The target is alkylmercury lyase from Streptomyces: MELVVLAVPDCPNAPAMLQRLEQVLPGSAASVDVRVISSEEEAARYGMHGSPTLLVNGADPFAPPRAAVSVSCRIYRDAGGRAAGAPSVQQLAAALQQARPTGG

The starting antibody Fv, numbered sequentially along each chain: VH: QVQLVQSGAEVKKPGASVKVSCKASGYTFTDYGMNWVRQATGQGLEWMGWILPKYGFTGYAQKFQGRVTMTRNTSISTAYMELSSLRSEDTAVYYCARARLFFSGEGLVYWGQGTTVTVSS VL: QSVLTQPPSVSAAPGQKVTISCSGSSSNIGSYYVSWYQQLPGTAPKLLIYDNNKRPSGIPDRFSGSKSGTSATLGITGLQTGDEADYYCGTSDDSGNEYMVFGGGTKLTVL

Modelled complex:
Amino acid sequence: MELVVLAVPDCPNAPAMLQRLEQVLPGSAASVDVRVISSEEEAARYGMHGSPTLLVNGADPFAPPRAAVSVSCRIYRDAGGRAAGAPSVQQLAAALQQARPTGG
Amino acid sequence: QVQLVQSGAEVKKPGASVKVSCKASGYTFTDYGMNWVRQATGQGLEWMGWILPKYGFTGYAQKFQGRVTMTRNTSISTAYMELSSLRSEDTAVYYCARARLFFSGEGLVYWGQGTTVTVSS
Amino acid sequence: QSVLTQPPSVSAAPGQKVTISCSGSSSNIGSYYVSWYQQLPGTAPKLLIYDNNKRPSGIPDRFSGSKSGTSATLGITGLQTGDEADYYCGTSDDSGNEYMVFGGGTKLTVL
């Protein structure tokens, strides 16, 4: 499982996503790669849908249909519909569980 | 032999700024988050904020948002905390503390010796 | 005031056991790992417990941690006079970008 976090240089919410990922990952967060995105061109190249974006095996598990490439602050919504700057621990755990290889 | 060595004591007037340094050794500076925690005399610990030195990402406690800036110089393995618009209530010992893990402030395993900042007229 | 509530003081005799509580909410202790710190007089804090119940190298097993729901507990057995210190819980809180909050602290006196 490859995990990449895409974020702009001064993203106030990237630390929250990284902290929550560390809590849900068994044994180590060392498998998480962080890419700092400094331009619209880089955002398009790596598939950033606002900052921060999580890619699980190259796909954004939180992308809405027809998600646009963006360098803007991203809004995530919890189960109650409240806005947040990063997914909850529960949302991240669910996304990682869905992405597990079937032959594993 | 992880060490965090902080700059010396400071005396400041209200309205001034202070910048405290924290030089790290004994580990790869860019691999771990650096936190700043302060403690007024006879009071508890108060978390101020966090920086990830490799990337420069920061998170600040709401109380200090707008007055605190955390930076680093990776070439000399040094983190900085600058607090502006000082008041007498900012008189405290300021600690840098390294996180146990790569990304989070969970478990502050190594602490600097503390820097006393006194704000008085 | 902290969102994490600790008793201001506890005391017990040498050789006895004491527990120190840390009460929070679903936005902090209920969602995140808890750490515990010891601060001896005139010194920087020292990590005693991380990940709710794990000890760093060099911390004796008479120090223990646990978490249930929105509360965490530090246990100390075989109390020694050198355990006289302030003790703090710490965890993350979902509100306001608080990646670490500390409890108000508990002063342990060994009588």

The site centres on the target helix spanning Ala14 to Gln23. Heavy-chain loops cover a nonpolar patch around target Pro15, Leu18 and Val34 and reach Glu22, while light-chain loops meet the polar Gln19, Arg20 and Gln23. All structures and binding effects here are computed, not measured. Each mutant is built on and compared with the baseline, the best design so far.

The first mutant has histidine in place of heavy-chain Leu101, valine in place of heavy-chain Phe103 and serine in place of light-chain Tyr32. The leucine rests on target Glu22, the phenylalanine on Leu18, Glu22, Ala29 and Val32, and the tyrosine hydrogen-bonds to Arg20. Predicted affinity turns out lower. No reliable bound structure emerges, but the smaller valine and serine probably leave gaps.

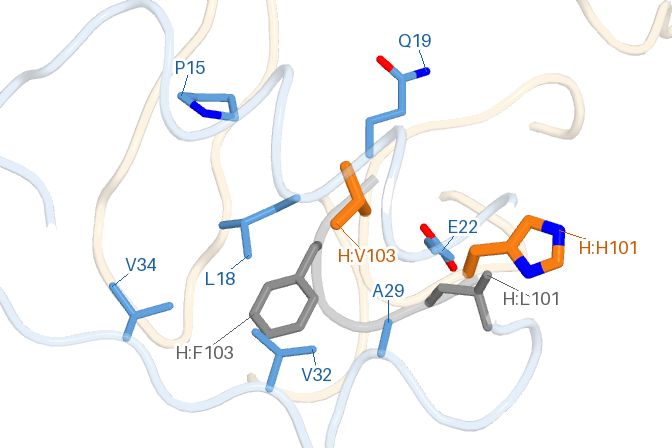
Heavy-chain Val103 and His101 near target Leu18, Glu22 and Ala29, with old side chains gray, new ones orange and target residues blue. Each close-up shows one of several predicted models, with close polar atoms joined by dashes; a bond that most other predictions lack is treated as absent in the text.

Leucine in place of heavy-chain Phe103 alters only the residue lying between target Leu18 and Ala29. This mutant is predicted to underperform the baseline by far, and its placement is uncertain. Since leucine is also hydrophobic, the ring's size and flat shape appear to matter.

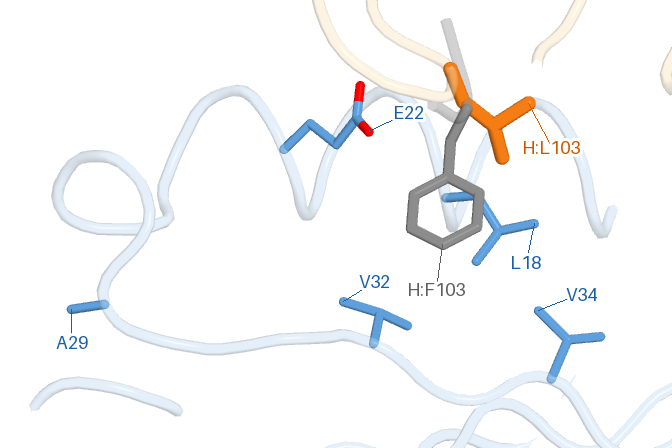
Leucine in place of heavy-chain Phe103, among target Leu18, Glu22, Ala29 and Val32.

The next mutant puts tyrosine in place of heavy-chain Ser104, glutamine in place of light-chain Ser31 and threonine in place of light-chain Ser92. These serines hydrogen-bond to target Glu22, Gln23 and Gln19, respectively. It shows much poorer modelled binding. Its contacts are unresolved, though larger side chains may crowd the helix.

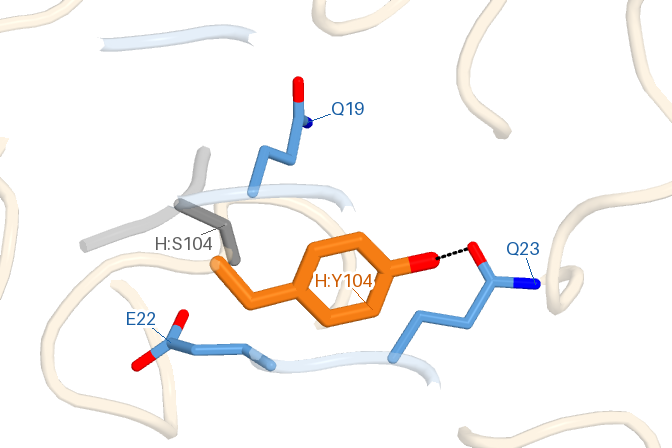
Tyrosine in place of heavy-chain Ser104, beside target Gln19, Glu22 and Gln23.

Leucine in place of heavy-chain Tyr55, which touches target Val34, comes with proline in place of heavy-chain Ser104 and leucine in place of light-chain Ser92, the partners of target Glu22 and Gln19. Computed affinity is lower, with no dependable geometry. Lost hydrogen bonding is a plausible cause, since neither replacement for serine has a hydroxyl and proline also lacks a backbone NH.

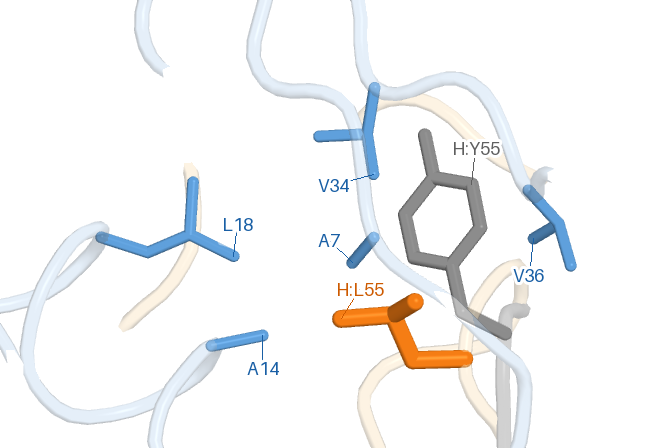
Leucine in place of heavy-chain Tyr55, near target Leu18, Val34 and Val36.

A heavy-chain mutant carries lysine in place of Leu52, histidine in place of Phe57 and histidine in place of Ser104. The leucine grazes target Leu18, the phenylalanine covers Ala7, Ala14, Pro15 and Val34, and the serine bonds to Glu22. In prediction it falls far below the baseline. Its contacts cannot be assigned, but polar groups may suit the nonpolar patch poorly.

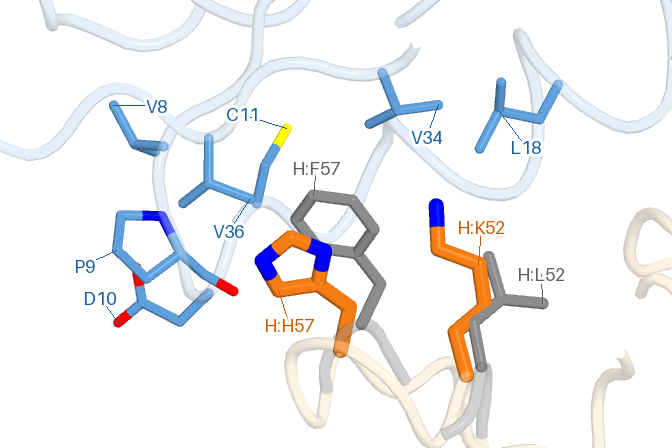
Heavy-chain His57 and Lys52, laid onto the baseline pose near target Asp10, Leu18 and Val34.

Arginine in place of heavy-chain Leu101 changes a side chain resting on target Glu22. The mutant shows better predicted binding and becomes the baseline. Arginine keeps that packing and hydrogen-bonds to the backbone of target Glu22 and Leu25, probably because its long, positive side chain reaches exposed carbonyls at the helix end. Elsewhere, light-chain Tyr32 gains packing against target Arg20, and light-chain Tyr99 loses its bond to the target Pro12 backbone.

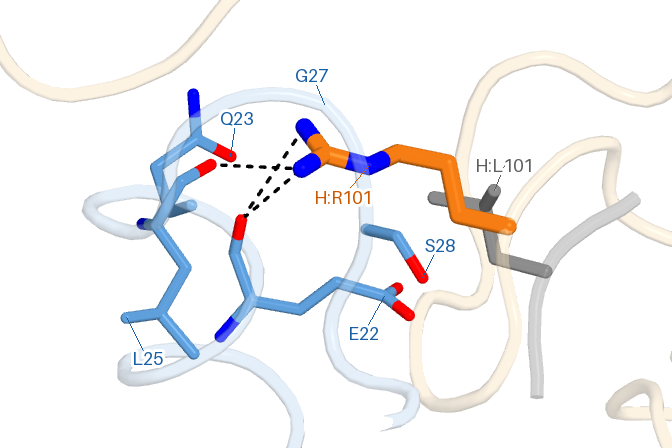
Arginine in place of heavy-chain Leu101, beside target Glu22, Gln23 and Leu25.

Phenylalanine in place of heavy-chain Tyr55 is paired with asparagine in place of heavy-chain Phe103. Both original rings touch target Val34 in this baseline, and the latter also covers Leu18 and Val32. Predicted affinity turns out much lower. No binding mode is established, though a small amide seems a poor match for this hydrophobic surface.

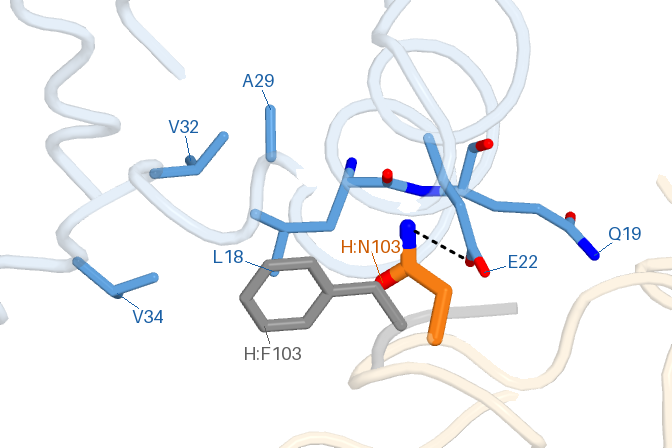
Asparagine in place of heavy-chain Phe103, near target Leu18, Glu22, Val32 and Val34.

Asparagine in place of heavy-chain Arg101 and tryptophan in place of heavy-chain Phe102 alter neighbours that both hydrogen-bond to target Glu22. The pair trails the baseline widely in computed binding, with uncertain contacts. Asparagine may be too short to reach the helix end, or tryptophan too bulky.

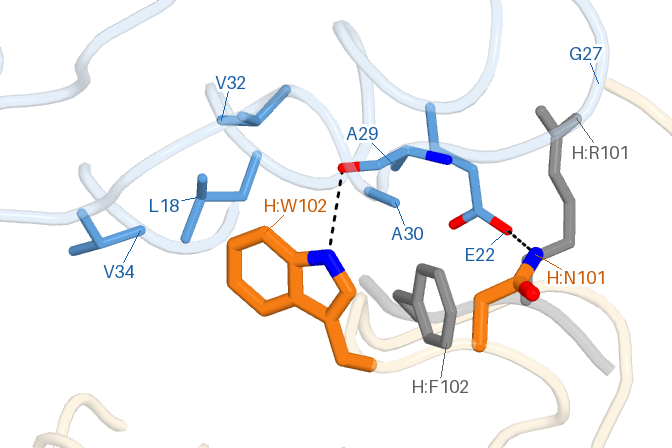
Heavy-chain Asn101 and Trp102 near target Glu22, Ala29 and Ala30.

Lysine in place of heavy-chain Ser104 changes a residue whose backbone bonds to target Glu22. The mutant shows much poorer predicted binding and cannot be placed reliably. Together with the tyrosine, proline and histidine mutants, this suggests that the loop needs a small residue here that leaves its backbone unconstrained.

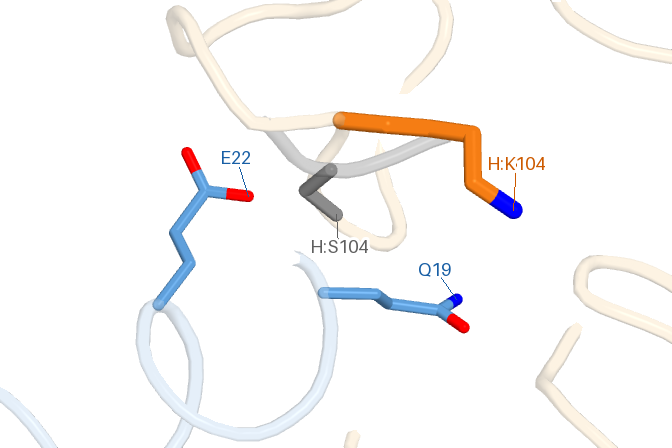
Lysine in place of heavy-chain Ser104, beside target Gln19 and Glu22.

The next heavy-chain mutant has leucine in place of Arg101 and proline in place of both Phe103 and Ser104, all hydrogen-bond partners of target Glu22. Modelled affinity drops sharply. The bound arrangement is unclear, but consecutive prolines remove backbone donors and probably distort the loop.

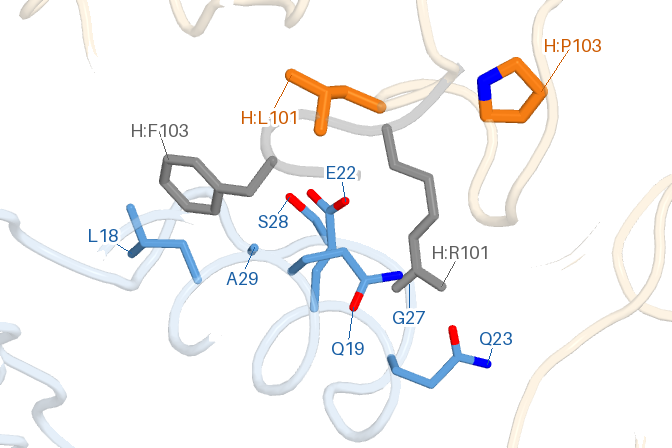
Heavy-chain Pro103 and Leu101, laid onto the baseline pose near target Leu18, Glu22 and Ala29.

Tyrosine in place of heavy-chain Arg101, which reaches the helix end, accompanies isoleucine in place of light-chain Tyr32, which touches target Arg20, Gln23 and Val89. The mutant is predicted to underperform the baseline greatly. No trustworthy contacts are available, although each edit could remove side-chain hydrogen bonding.

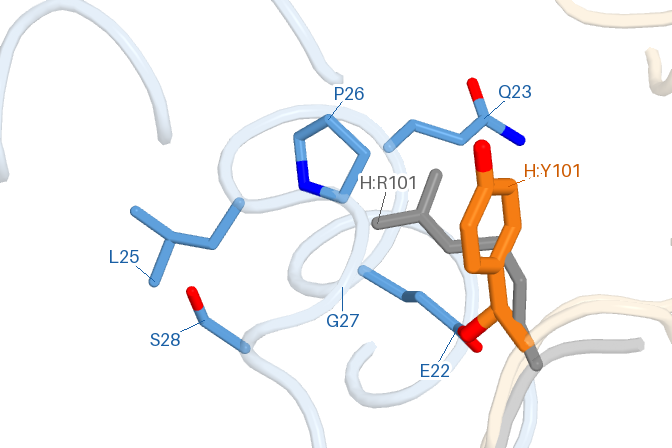
Tyrosine in place of heavy-chain Arg101, near target Glu22, Leu25 and Pro26.

Aspartate in place of heavy-chain Tyr55 changes the ring lying on target Val34. This mutant shows far poorer computed binding and no settled orientation. A short carboxylate probably gives up packing and is costly to strip of water beside a valine.

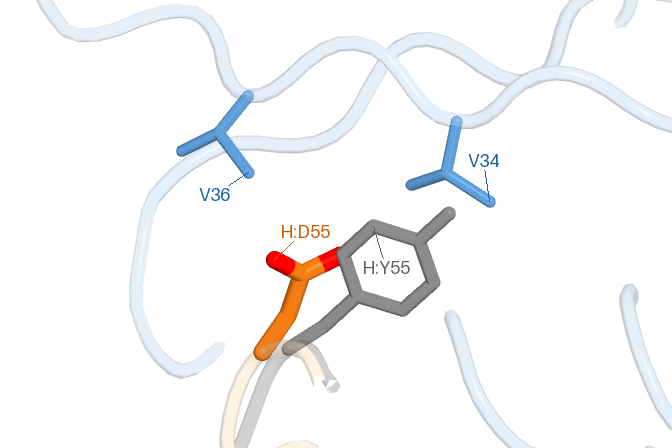
Aspartate in place of heavy-chain Tyr55, laid onto the baseline pose beside target Val34 and Val36.

Glutamate in place of heavy-chain Arg101 joins threonine in place of light-chain Ser31 and phenylalanine in place of light-chain Tyr32. In this baseline the originals hydrogen-bond to target Glu22, Gln90 and Arg20, respectively. Predicted affinity is much lower, and the interface is undefined. Glutamate may repel target Glu22, while phenylalanine lacks tyrosine's bonding hydroxyl.

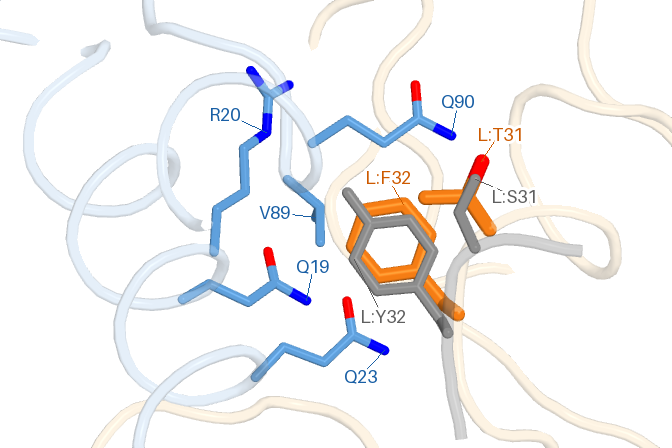
Light-chain Phe32 and Thr31 near target Arg20, Gln23, Val89 and Gln90.

Another mutant combines glutamate in place of heavy-chain Arg101 and proline in place of heavy-chain Phe103, both against target Glu22, with phenylalanine in place of light-chain Tyr32, against target Arg20. It stands far below the baseline in prediction, without a credible complex. Charge repulsion and lost ring packing could both contribute, but their effects cannot be separated.

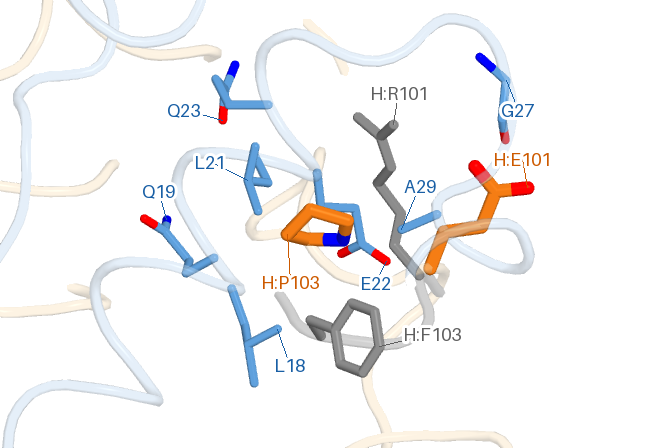
Heavy-chain Pro103 and Glu101, laid onto the baseline pose near target Leu18, Glu22 and Gln23.

Aspartate in place of heavy-chain Gly56, which has no consistent target contact, comes with leucine in place of heavy-chain Phe102, whose backbone bonds to target Glu22. The mutant shows much better predicted binding, and both edits enter the baseline. Leucine keeps the backbone bond and nestles against target Ala30, aspartate only brushes target Asp10, and heavy-chain Phe103 loses contact with target Val32. Leucine may fit this loop more closely, but neither edit is tested alone, and these contacts do not explain so large a gain.

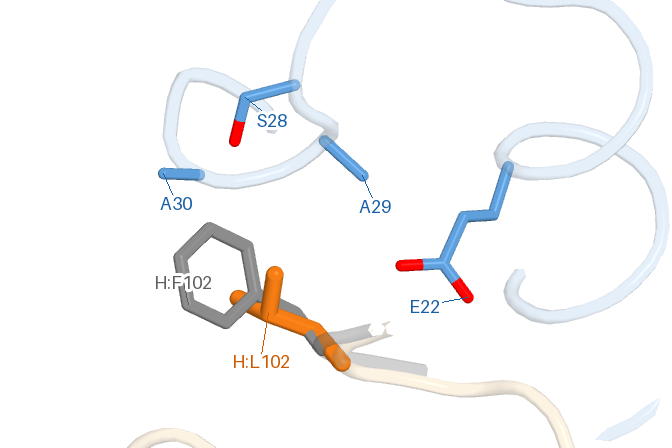
Leucine in place of heavy-chain Phe102, beside target Glu22, Ala29 and Ala30.

A further heavy-chain mutant has aspartate in place of Trp50, isoleucine in place of Phe57 and asparagine in place of Leu102. Both rings lie against target Pro15, and the leucine against Ala30. Computed affinity turns out much lower. Its contacts are indeterminate, but reduced hydrophobic coverage is a likely cause.

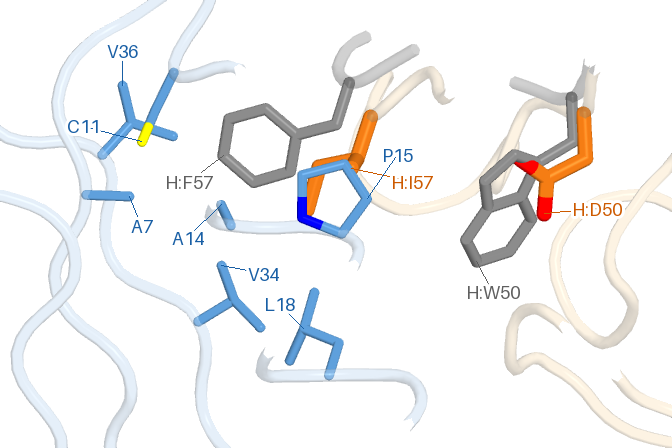
Heavy-chain Ile57 and Asp50, laid onto the baseline pose near target Ala7, Ala14 and Pro15.

The heavy chain next receives leucine in place of Trp50, tryptophan in place of Tyr55 and tyrosine in place of Thr58. The original residues respectively rest on target Pro15, rest on Val34 and graze Pro15. The mutant is predicted to outperform the baseline and replaces it. Heavy-chain Trp55 spans target Leu18, Val34 and Val36, while heavy-chain Tyr58 lies against target Asp10 and hydrogen-bonds to it. Heavy-chain Leu50 scarcely reaches target Pro15, which heavy-chain Leu52 now covers, and heavy-chain Ser104 loses its bond to target Glu22. Broader packing and the new polar contact probably outweigh the losses, though no single edit can be credited.

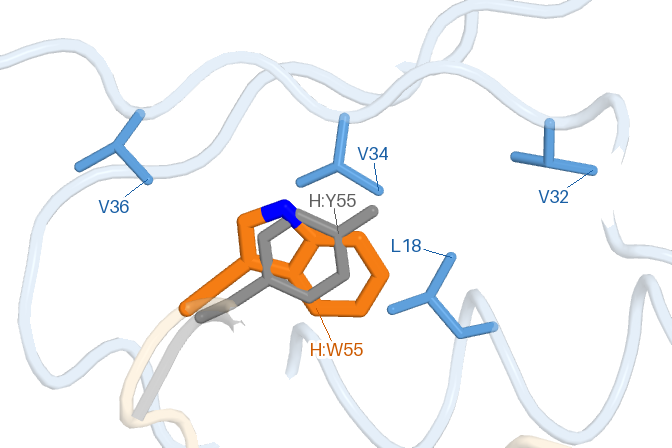
Tryptophan in place of heavy-chain Tyr55, among target Leu18, Val32, Val34 and Val36.

The best design carries heavy-chain Leu50, Trp55, Asp56, Tyr58, Arg101 and Leu102 with the original light chain. Its interface is confidently modelled, and its predicted binding is far better than that of the start.

Its sequence is: VH: QVQLVQSGAEVKKPGASVKVSCKASGYTFTDYGMNWVRQATGQGLEWMGLILPKWDFYGYAQKFQGRVTMTRNTSISTAYMELSSLRSEDTAVYYCARARRLFSGEGLVYWGQGTTVTVSS VL: QSVLTQPPSVSAAPGQKVTISCSGSSSNIGSYYVSWYQQLPGTAPKLLIYDNNKRPSGIPDRFSGSKSGTSATLGITGLQTGDEADYYCGTSDDSGNEYMVFGGGTKLTVL

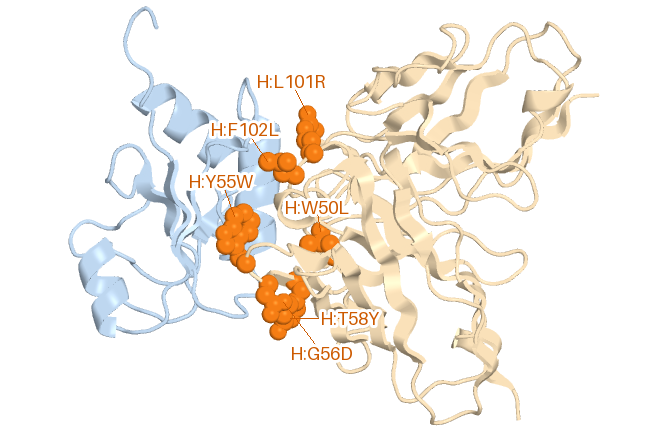
The final complex, with the target pale blue, the binder pale orange and side chains that differ from the start as orange spheres.

Against this target, the predictions favor aromatic coverage of the nonpolar patch by heavy-chain Trp55, Phe57 and Phe103. Around target Glu22 they favor backbone hydrogen bonds from heavy-chain positions 102 and 103, a small serine at 104 and arginine at 101, although the arginine retains only its packing in the final model. Heavy-chain Leu102 against target Ala30 and heavy-chain Tyr58 against target Asp10 are supported only as parts of combined edits. The polar side of the helix is served by the hydrogen bonds of light-chain Ser31, Tyr32, Ser92 and Tyr99, and by a salt bridge from light-chain Asp94 to target Arg20.

The predictions most clearly disfavor leucine at heavy-chain position 103, aspartate at 55 and lysine at 104. With less certainty, the combined edits argue against prolines or acidic residues facing target Glu22, and against removing the light-chain hydroxyls that meet the helix.